# Antibody Fv variants against Enterocin A immunity protein

The target was the bacterial Enterocin A immunity protein.

Target sequence (residues cited without a prefix): MKWFAGGSERSVKALELIQNLQNSIEGKSEQKEISQLFQRYQSELESNASSVPFILSRMNVELFEVLTKHKINLSSEQLELLKELQKLSQIRYGY

Starting Fv (heavy chain H: and light chain L:, each numbered sequentially): VH: EVKLVESGGDLVKPGGSLKLSCAASGFAFSEYYMSWVRQTPDKRLEWVATIAQDGRYTYYPDSVKGRFTISRDNAKNTLYLQMSSLKSEDTAMYYCARFVYDIEAEMNYWGQGTTVTVSS VL: DIELTQSPSSLTVTAGEKVTMSCKSSQSDDEIMKIFSNLTWYQQKPGQPPKLLIYWIDGRDSGVPDRFTGSGSGRDFTLTISSVQAEDLAVYYCQNQVLLLLTFGAGTKLELK

A model of the two together, with the target as the first chain:
Amino acid sequence: MKWFAGGSERSVKALELIQNLQNSIEGKSEQKEISQLFQRYQSELESNASSVPFILSRMNVELFEVLTKHKINLSSEQLELLKELQKLSQIRYGY
Amino acid sequence: EVKLVESGGDLVKPGGSLKLSCAASGFAFSEYYMSWVRQTPDKRLEWVATIAQDGRYTYYPDSVKGRFTISRDNAKNTLYLQMSSLKSEDTAMYYCARFVYDIEAEMNYWGQGTTVTVSS
Amino acid sequence: DIELTQSPSSLTVTAGEKVTMSCKSSQSDDEIMKIFSNLTWYQQKPGQPPKLLIYWIDGRDSGVPDRFTGSGSGRDFTLTISSVQAEDLAVYYCQNQVLLLLTFGAGTKLELK
């Protein structure tokens, strides 16, 4: 289990992973809706207005709805990025 | 010490309404997601509702969506559950629960509960 | 919808014995659903509210004795008590959280002879 020094480190890592996900989907027509979704949640993460796990959970619900609506399957690389993103919600700040 | 004290449970008739309260103390209430979880007479646990720190986001299972409203008053450190169109299957002990700070999946403090009975 | 099946529904054991109980999720083998899944265990002693025991499959909450071990992956999860004590008499519930939805298993009741 990784430990981060605070919420800003978790936020920075989340933004990095979301950017990598966005880059991996570039150039497909149905990806515009996913891109816009990621941009909204990137803005929320940058504003530090709420905790990272809760922001990601809302993003994950919306992402799942979009993927289901358009019957989109993610690649193995995209699934690994999503898995890394979810691991950020497993880290407890408790010191 | 963290304390959560529920109140407002009562005997009500089907179709009736009831508002539950949960008084919170011992922690910075406005920094935590909060939930209601109920335990039916057969001891099953059922999640009822969740509310974000500032009340902007609320979540419900389909079984109560449209009938129940979770709310909070951060100035009074109080969580609420407004219940309407009550059914016999809503009979339960209703717990107020606090999530672990910055983690949405784990409720580390629960109140003692308040009993709601829906009966003719 | 995701259902959690806990087995057995009850156990009767002697103090000092090892106990193992199961929680199985009905979620699909879909990789996305597995990634979004989180499993938690609660202990509920008679007359008390539930108490957080295990978070994120295998993490013990503060103050939980080392005899409690969570494990599992995918759809199959296990809670083990290595040497049952009298104070462990309780119902144990697993909880799944997927996409902001929380689901509880029906519980496993632990009794001592």

All structures and binding outcomes were computed, and none was measured experimentally.

## The heavy-chain loops

The first mutant was H:Y59P+H:E106I. H:Y59 in CDR-H2 had grazed R58, and H:E106 in CDR-H3 had formed a salt bridge with R92. The binder was predicted to be about as strong as the starting design, which remained the running best. Neither new residue kept a stable contact, but L:F36 and L:V98 gained contacts with the target, which may have offset the lost salt bridge.

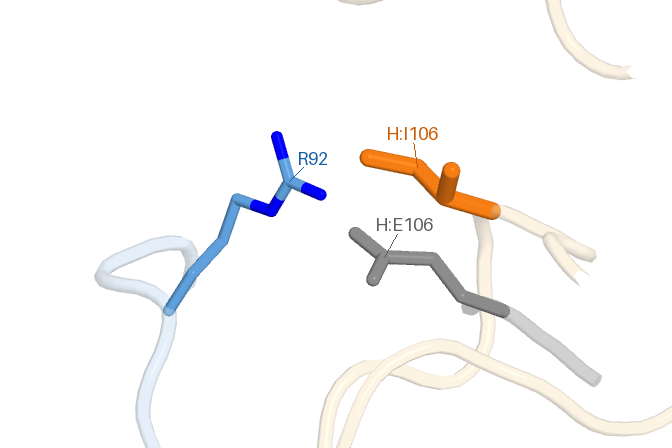
H:E106I is shown beside R92, with the old side chain in gray, the new one in orange and the target in blue. Throughout, dashed lines are the polar contacts of just the one model drawn; the text counts only contacts that most of the models share.

H:Y33W changed a CDR-H1 residue that lay against F54. The modelled complex appeared more stable, and this mutant became the running best. The tryptophan still met F54, while H:E104 gained a hydrogen bond to S51 and L:Y55 reached M1. The larger ring probably offered the target phenylalanine a broader nonpolar surface.

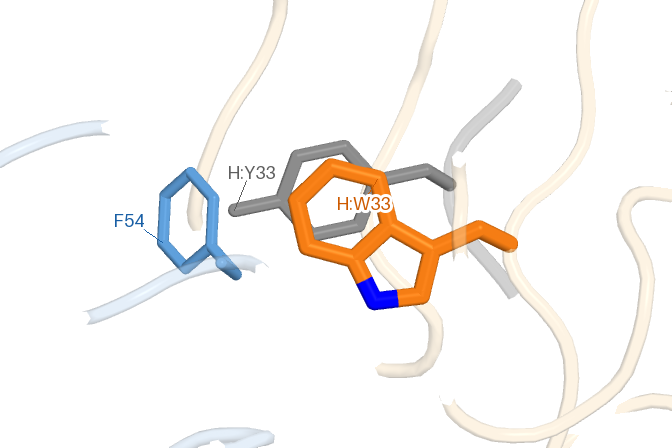
H:Y33W is shown with F54.

## CDR-H3 and the neighboring light chain

In H:I103G+H:E106G, the isoleucine had brushed R10, P53 and S89 through R92, and the glutamate had paired with R92. This mutant was flagged as probably looser than the running best and was dropped. Neither glycine held the target, the Fv moved, and H:D102 lost its bonds to R10 and Y93. Besides removing side chains, two glycines may have made the loop too flexible.

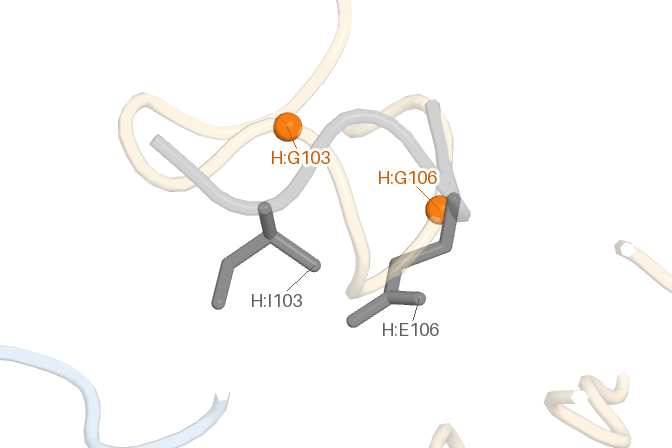
H:I103G+H:E106G is shown with the old binder overlaid on the new pose and no target residue close enough to draw.

H:A105G altered a CDR-H3 residue with no lasting target contact. The change hurt predicted binding and was not kept. Glycine made no contact either, yet the Fv shifted and H:E104 lost its hydrogen bond to S51. The alanine probably helped shape the loop, suggesting that a residue can matter without touching the target.

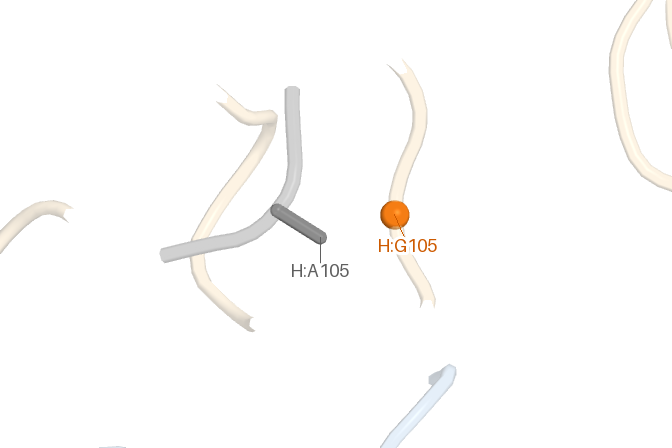
H:A105G is shown with no target residue close enough to draw.

H:Y101D replaced a CDR-H3 ring that rested against Y93. The variant gave a large loss in predicted affinity and was discarded. The aspartate contacted I91 and hydrogen-bonded to its backbone, but the Fv was displaced and H:D102 lost R10 and Y93. A small charged group apparently could not replace the tyrosine's contact or its support of the loop.

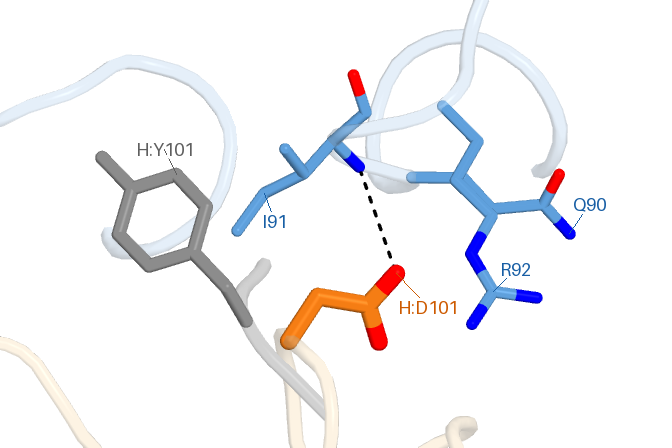
H:Y101D is shown near Q90, I91 and R92, with the old binder overlaid on the new pose.

The next mutant was H:I103L+L:Y55E+L:L99Y. H:I103 had made only glancing contacts, the framework residue L:Y55 had touched M1 and R92, and L:L99 in CDR-L3 had met N60, V61 and F64. Once these changes were made, the predicted interaction was undermined, so they were set aside. The Fv bound in a different orientation, with H:L103 skimming S57 and L:E55 pairing with R92. L:Y99 kept N60 and V61 and hydrogen-bonded to Q86, but left F64. The new polar bonds apparently did not make up for the disturbed fit.

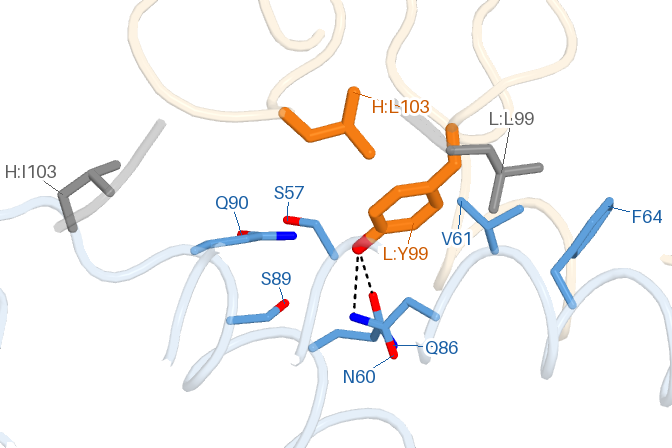
L:L99Y+H:I103L is shown with S57, N60, V61, F64, Q86, S89 and Q90.

H:D102N+L:Y55K changed an aspartate bonded to R10 and Y93 and the tyrosine beside M1 and R92. The resulting binder was predicted to be weaker than the running best and was dropped. In a shifted complex, the asparagine only brushed P53, S57 and S89, and the lysine held nothing. Losing the R10 salt bridge and placing a positive charge near R92 could each have contributed.

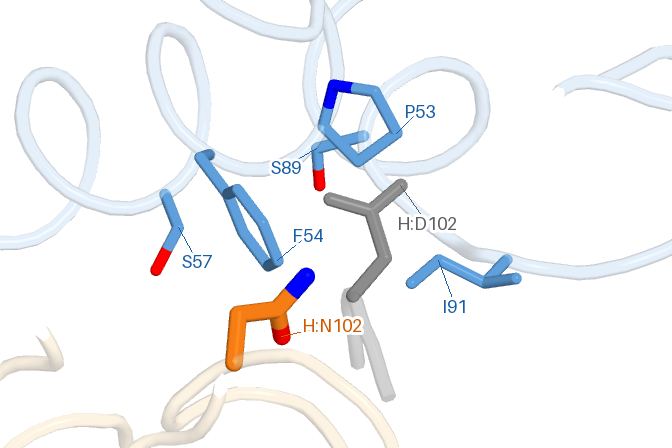
H:D102N is shown near P53, F54, S57, S89 and I91, with the old binder overlaid on the new pose.

H:I103G+L:D61A removed the lightly engaged isoleucine and a CDR-L2 aspartate that paired with R92. The modelled complex appeared less stable, and the running best stood. Neither replacement made a lasting contact, and as the Fv moved, H:W33 and H:Y57 left F54. Either the missing charge or a looser CDR-H3 could explain the result.

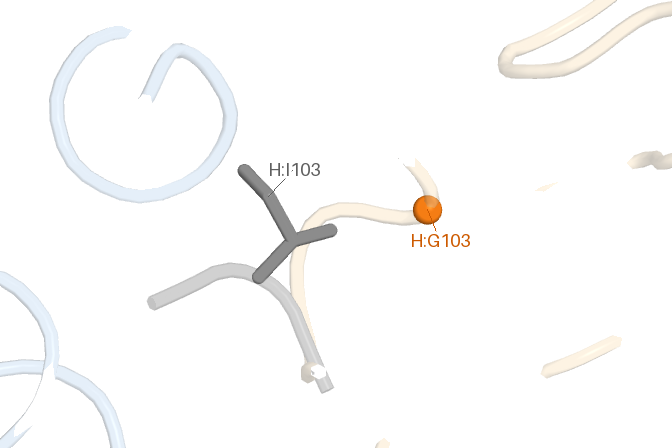
H:I103G is shown with the old binder overlaid on the new pose and no target residue close enough to draw.

In H:Y59A+H:D102L, the tyrosine had touched F54 and the aspartate had engaged R10 and Y93. This mutant was flagged as probably tighter and became the running best. The alanine made no stable contact, whereas the leucine settled against P53, L56 and S89. The Fv repositioned, bringing H:W33 from F54 to S57 and V61 and letting H:E31 hydrogen-bond to S51. Nonpolar contact may have compensated for the salt bridge, although neither change was tested alone.

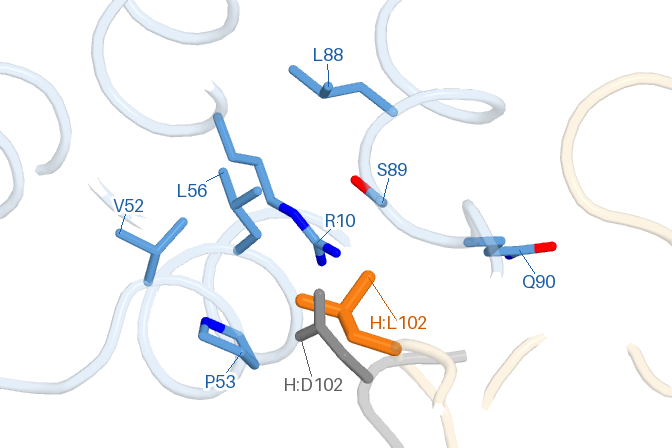
H:D102L is shown near R10, P53, L56 and S89, with the old binder overlaid on the new pose.

## The heavy-chain loops with CDR-L1 and CDR-L3

H:Q53L+H:I103D+L:M33Y spanned three loops. H:Q53 in CDR-H2 had touched F54 and hydrogen-bonded to S57, H:I103 now lay against Q90 and R92, and L:M33 in CDR-L1 met F64. The combination badly hurt predicted binding and was discarded. H:L53 kept only F54, H:D103 grazed S57 and N60, and L:Y33 met F64 and T68. The Fv also moved, and H:Y101 lost contacts with N60 and Q86. The lost S57 hydrogen bond and the unpaired charge at H:103 were both plausible causes.

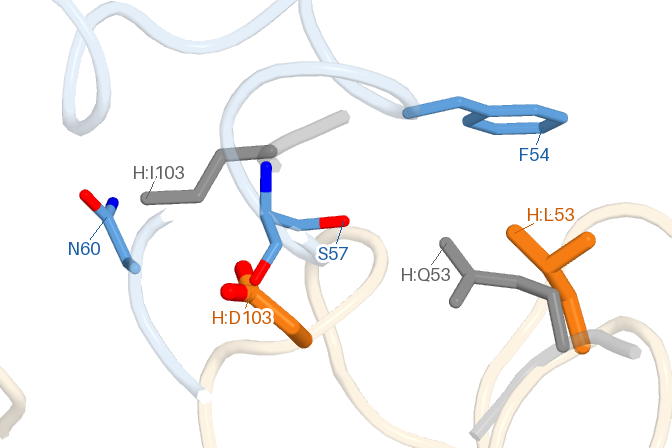
H:I103D+H:Q53L is shown near F54, S57 and N60, with the old binder overlaid on the new pose.

The following mutant was H:Y101F+L:I35F+L:Y55I. H:Y101 now touched S57 and hydrogen-bonded to N60 and Q86, L:I35 in CDR-L1 sat against L82, K83 and Q86, and L:Y55 skimmed R92. The variant showed a large loss in predicted affinity and was not kept. In a shifted complex, H:F101 met S57 and V61 without hydrogen bonds, L:F35 added L79, and L:I55 made no stable contact. The missing hydroxyl at H:101 was a likely cost, though the larger L:F35 may also have displaced the Fv.

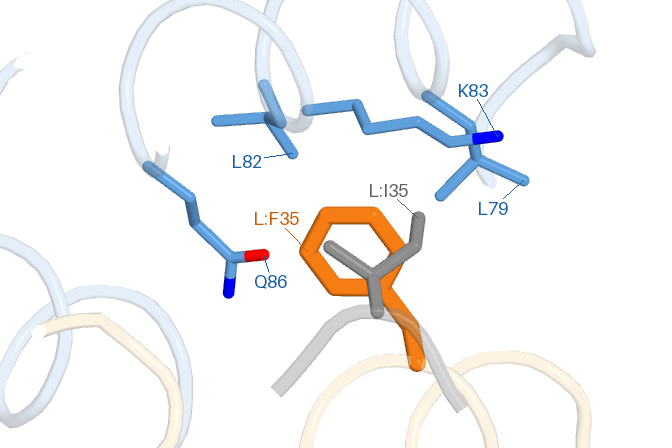
L:I35F is shown with L79, L82, K83 and Q86.

H:Q53E+H:V100S changed the glutamine that engaged F54 and S57 and a CDR-H3 valine then without a lasting contact. With both changes made, the predicted interaction was severely undermined, and the pair was dropped. The glutamate formed a salt bridge with R58 and the serine hydrogen-bonded to R92, but the Fv moved and lost contacts with S51, F54 and N60. Reaching the arginines seemed to come at the expense of the existing fit.

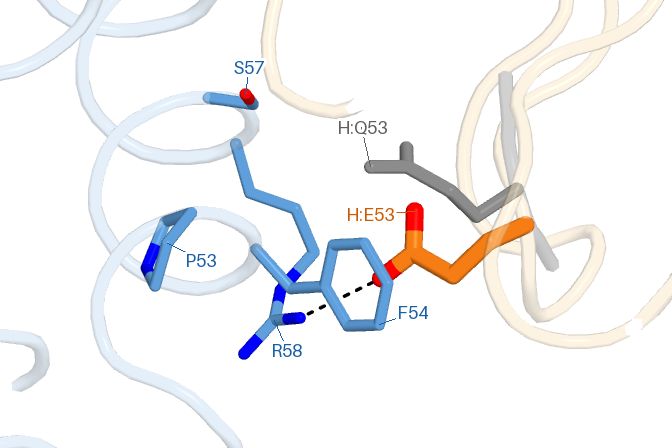
H:Q53E is shown with P53, F54, S57 and R58.

L:V98F enlarged a CDR-L3 residue that touched F64. The binder was predicted to be far weaker than the running best, which was retained. The phenylalanine still met F64, but the Fv shifted and the heavy chain lost hydrogen bonds to S51 and S57. The ring was probably too bulky for this site and disturbed contacts well beyond it.

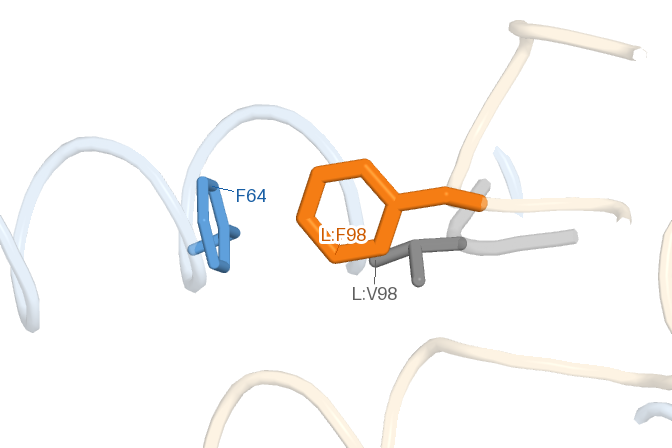
L:V98F is shown with F64.

In H:Q53D+H:I103G+H:E104P, the old residues had contacted F54 and S57, Q90 and R92, and Y93, respectively. The modelled complex appeared much less stable, and the mutant was discarded. The aspartate kept F54 but not S57, while the glycine and proline made only slight contacts around Q90. The Fv moved, and H:Y101 lost its bond to Q86. Adjacent glycine and proline may have reshaped CDR-H3, and this third replacement of H:Q53 again lacked the S57 hydrogen bond.

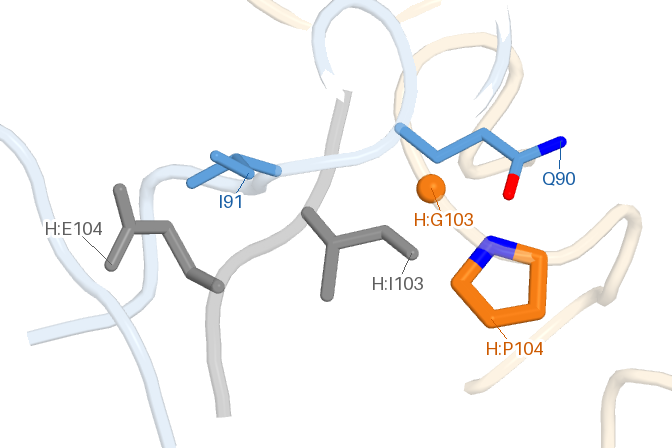
H:I103G+H:E104P is shown near Q90 and I91, with the old binder overlaid on the new pose.

L:M33Y was then tested alone, replacing the methionine beside F64. Its predicted binding was flagged as probably indistinguishable from that of the running best, and it was not carried forward. The tyrosine kept F64 and added T68 with no evident benefit. This position apparently had room for a ring, so the loss with H:Q53L+H:I103D+L:M33Y more likely arose from the heavy-chain changes.

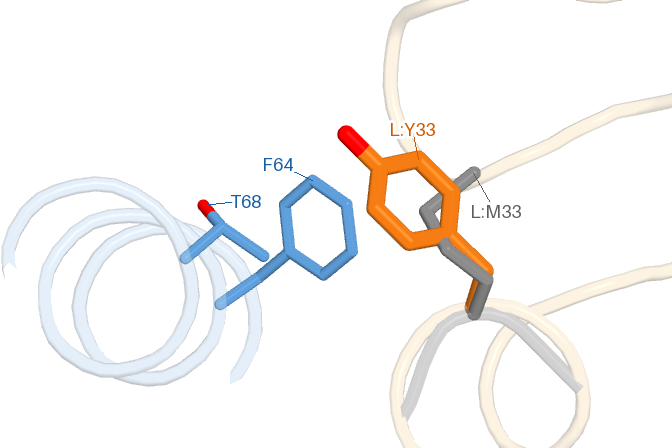
L:M33Y is shown with F64 and T68.

In H:E31D+H:L102D+H:E104L, H:E31 of CDR-H1 had hydrogen-bonded to S51, H:L102 had met P53, L56 and S89, and H:E104 had touched Y93. The combination helped predicted binding and became the running best. H:D31 made no stable contact, but the restored H:D102 took over the S51 hydrogen bond and touched P53, while H:L104 bonded to S57 through its backbone. H:W33 regained F54 and H:Y101 returned to Y93, although H:Q53 lost its bond to S57. Because both leucine and aspartate at H:102 appeared in improved mutants, the preferred residue probably depended on its neighbors.

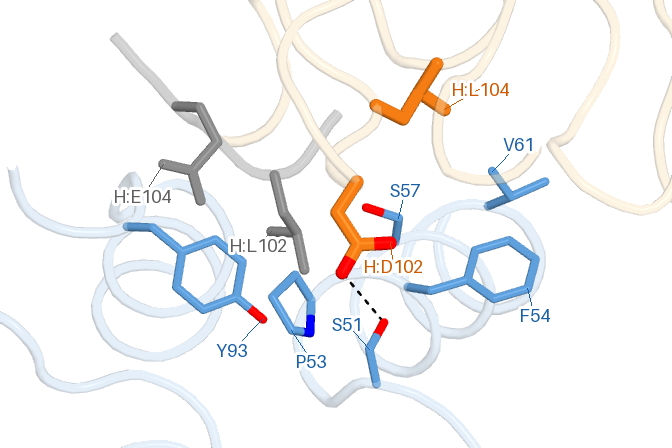
H:L102D+H:E104L is shown near S51, P53, F54, S57, V61 and Y93, with the old binder overlaid on the new pose.

Next came H:I103T+L:F36V+L:L100F. H:I103 now contacted P53 and Q90, L:F36 in CDR-L1 spanned N60, F64, L82 and Q86, and L:L100 in CDR-L3 touched V61. The variant gave a large loss in predicted affinity and was dropped. The threonine only grazed S89, and the valine retained just N60. L:F100 spread across F54, S57, R58 and V61, and in the shifted complex the heavy chain lost contacts with the first three. Vacating the space between F64 and L82 and crowding the heavy chain were both likely costs.

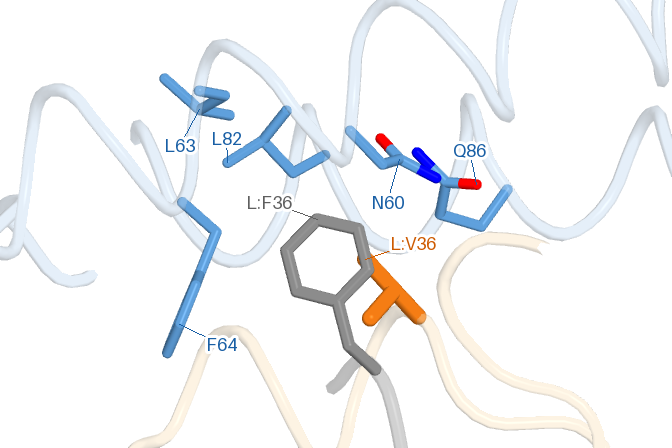
L:F36V is shown with N60, L63, F64, L82 and Q86.

H:A59Y+L:L99G restored tyrosine in place of an alanine without stable contacts and removed the leucine that met N60, V61 and F64. Once these changes were made, the predicted interaction was weakened, and the running best stood. Neither new residue held the target, and H:Y57 lost V61 and E62. Removing the leucine's nonpolar contacts was a likely cause, although the tyrosine may also have disturbed nearby H:Y57.

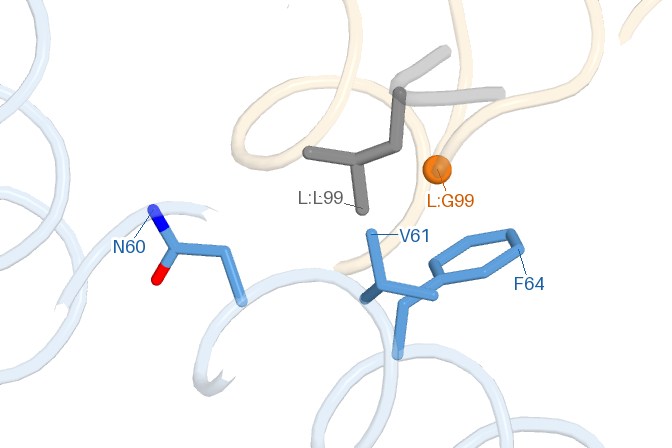
L:L99G is shown with N60, V61 and F64.

## The whole interface

The best design overall carried H:E31D+H:Y33W+H:Y59A+H:E104L, with H:D102 restored and the light chain unchanged. It was predicted to bind far better than the starting Fv, and its interface was modelled with confidence.

Final sequence: VH: EVKLVESGGDLVKPGGSLKLSCAASGFAFSDYWMSWVRQTPDKRLEWVATIAQDGRYTAYPDSVKGRFTISRDNAKNTLYLQMSSLKSEDTAMYYCARFVYDILAEMNYWGQGTTVTVSS VL: DIELTQSPSSLTVTAGEKVTMSCKSSQSDDEIMKIFSNLTWYQQKPGQPPKLLIYWIDGRDSGVPDRFTGSGSGRDFTLTISSVQAEDLAVYYCQNQVLLLLTFGAGTKLELK

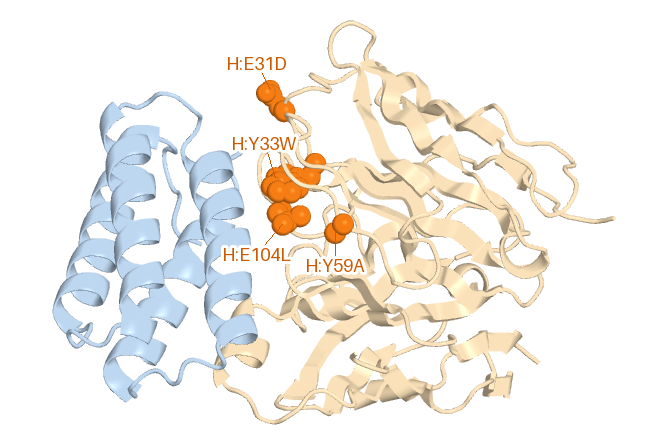
The final complex is shown with the target in pale blue, the binder in pale orange and the side chains that differ from the start as orange spheres.

The predictions favored nonpolar light-chain residues over the largely helical surface formed by V61, F64, L67, L74 and L82. L:I32, L:M33, L:I35, L:F36 and L:V98 through L:L100 covered this patch. Size appeared to matter: L:33 tolerated a ring, L:98 favored valine over phenylalanine, and mutants that shrank L:F36 or L:L99 fared worse.

Around F54, they favored tryptophan at H:33, the only improvement isolated by a single change. The best design also had H:Q53 against F54, and H:Y57 against R58 and V61 with hydrogen bonds to Y41 and E62. In CDR-H3, the favored arrangement placed tyrosine at H:101 against Y93, aspartate at H:102 bonded to S51, isoleucine at H:103 against P53 and Q90, and leucine at H:104 with its backbone bonded to S57. H:V100, H:E106 and L:Y55 surrounded R92, although one mutant lost the H:E106 salt bridge with no net predicted cost.

The predictions argued against glycine in CDR-H3, aspartate at H:101 and added bulk at L:98. Every mutant that replaced H:Q53, H:I103 or L:Y55 also fared worse, though always alongside other changes. New salt bridges and hydrogen bonds were generally not favored when they came at the cost of the established fit across F54, F64 and Y93.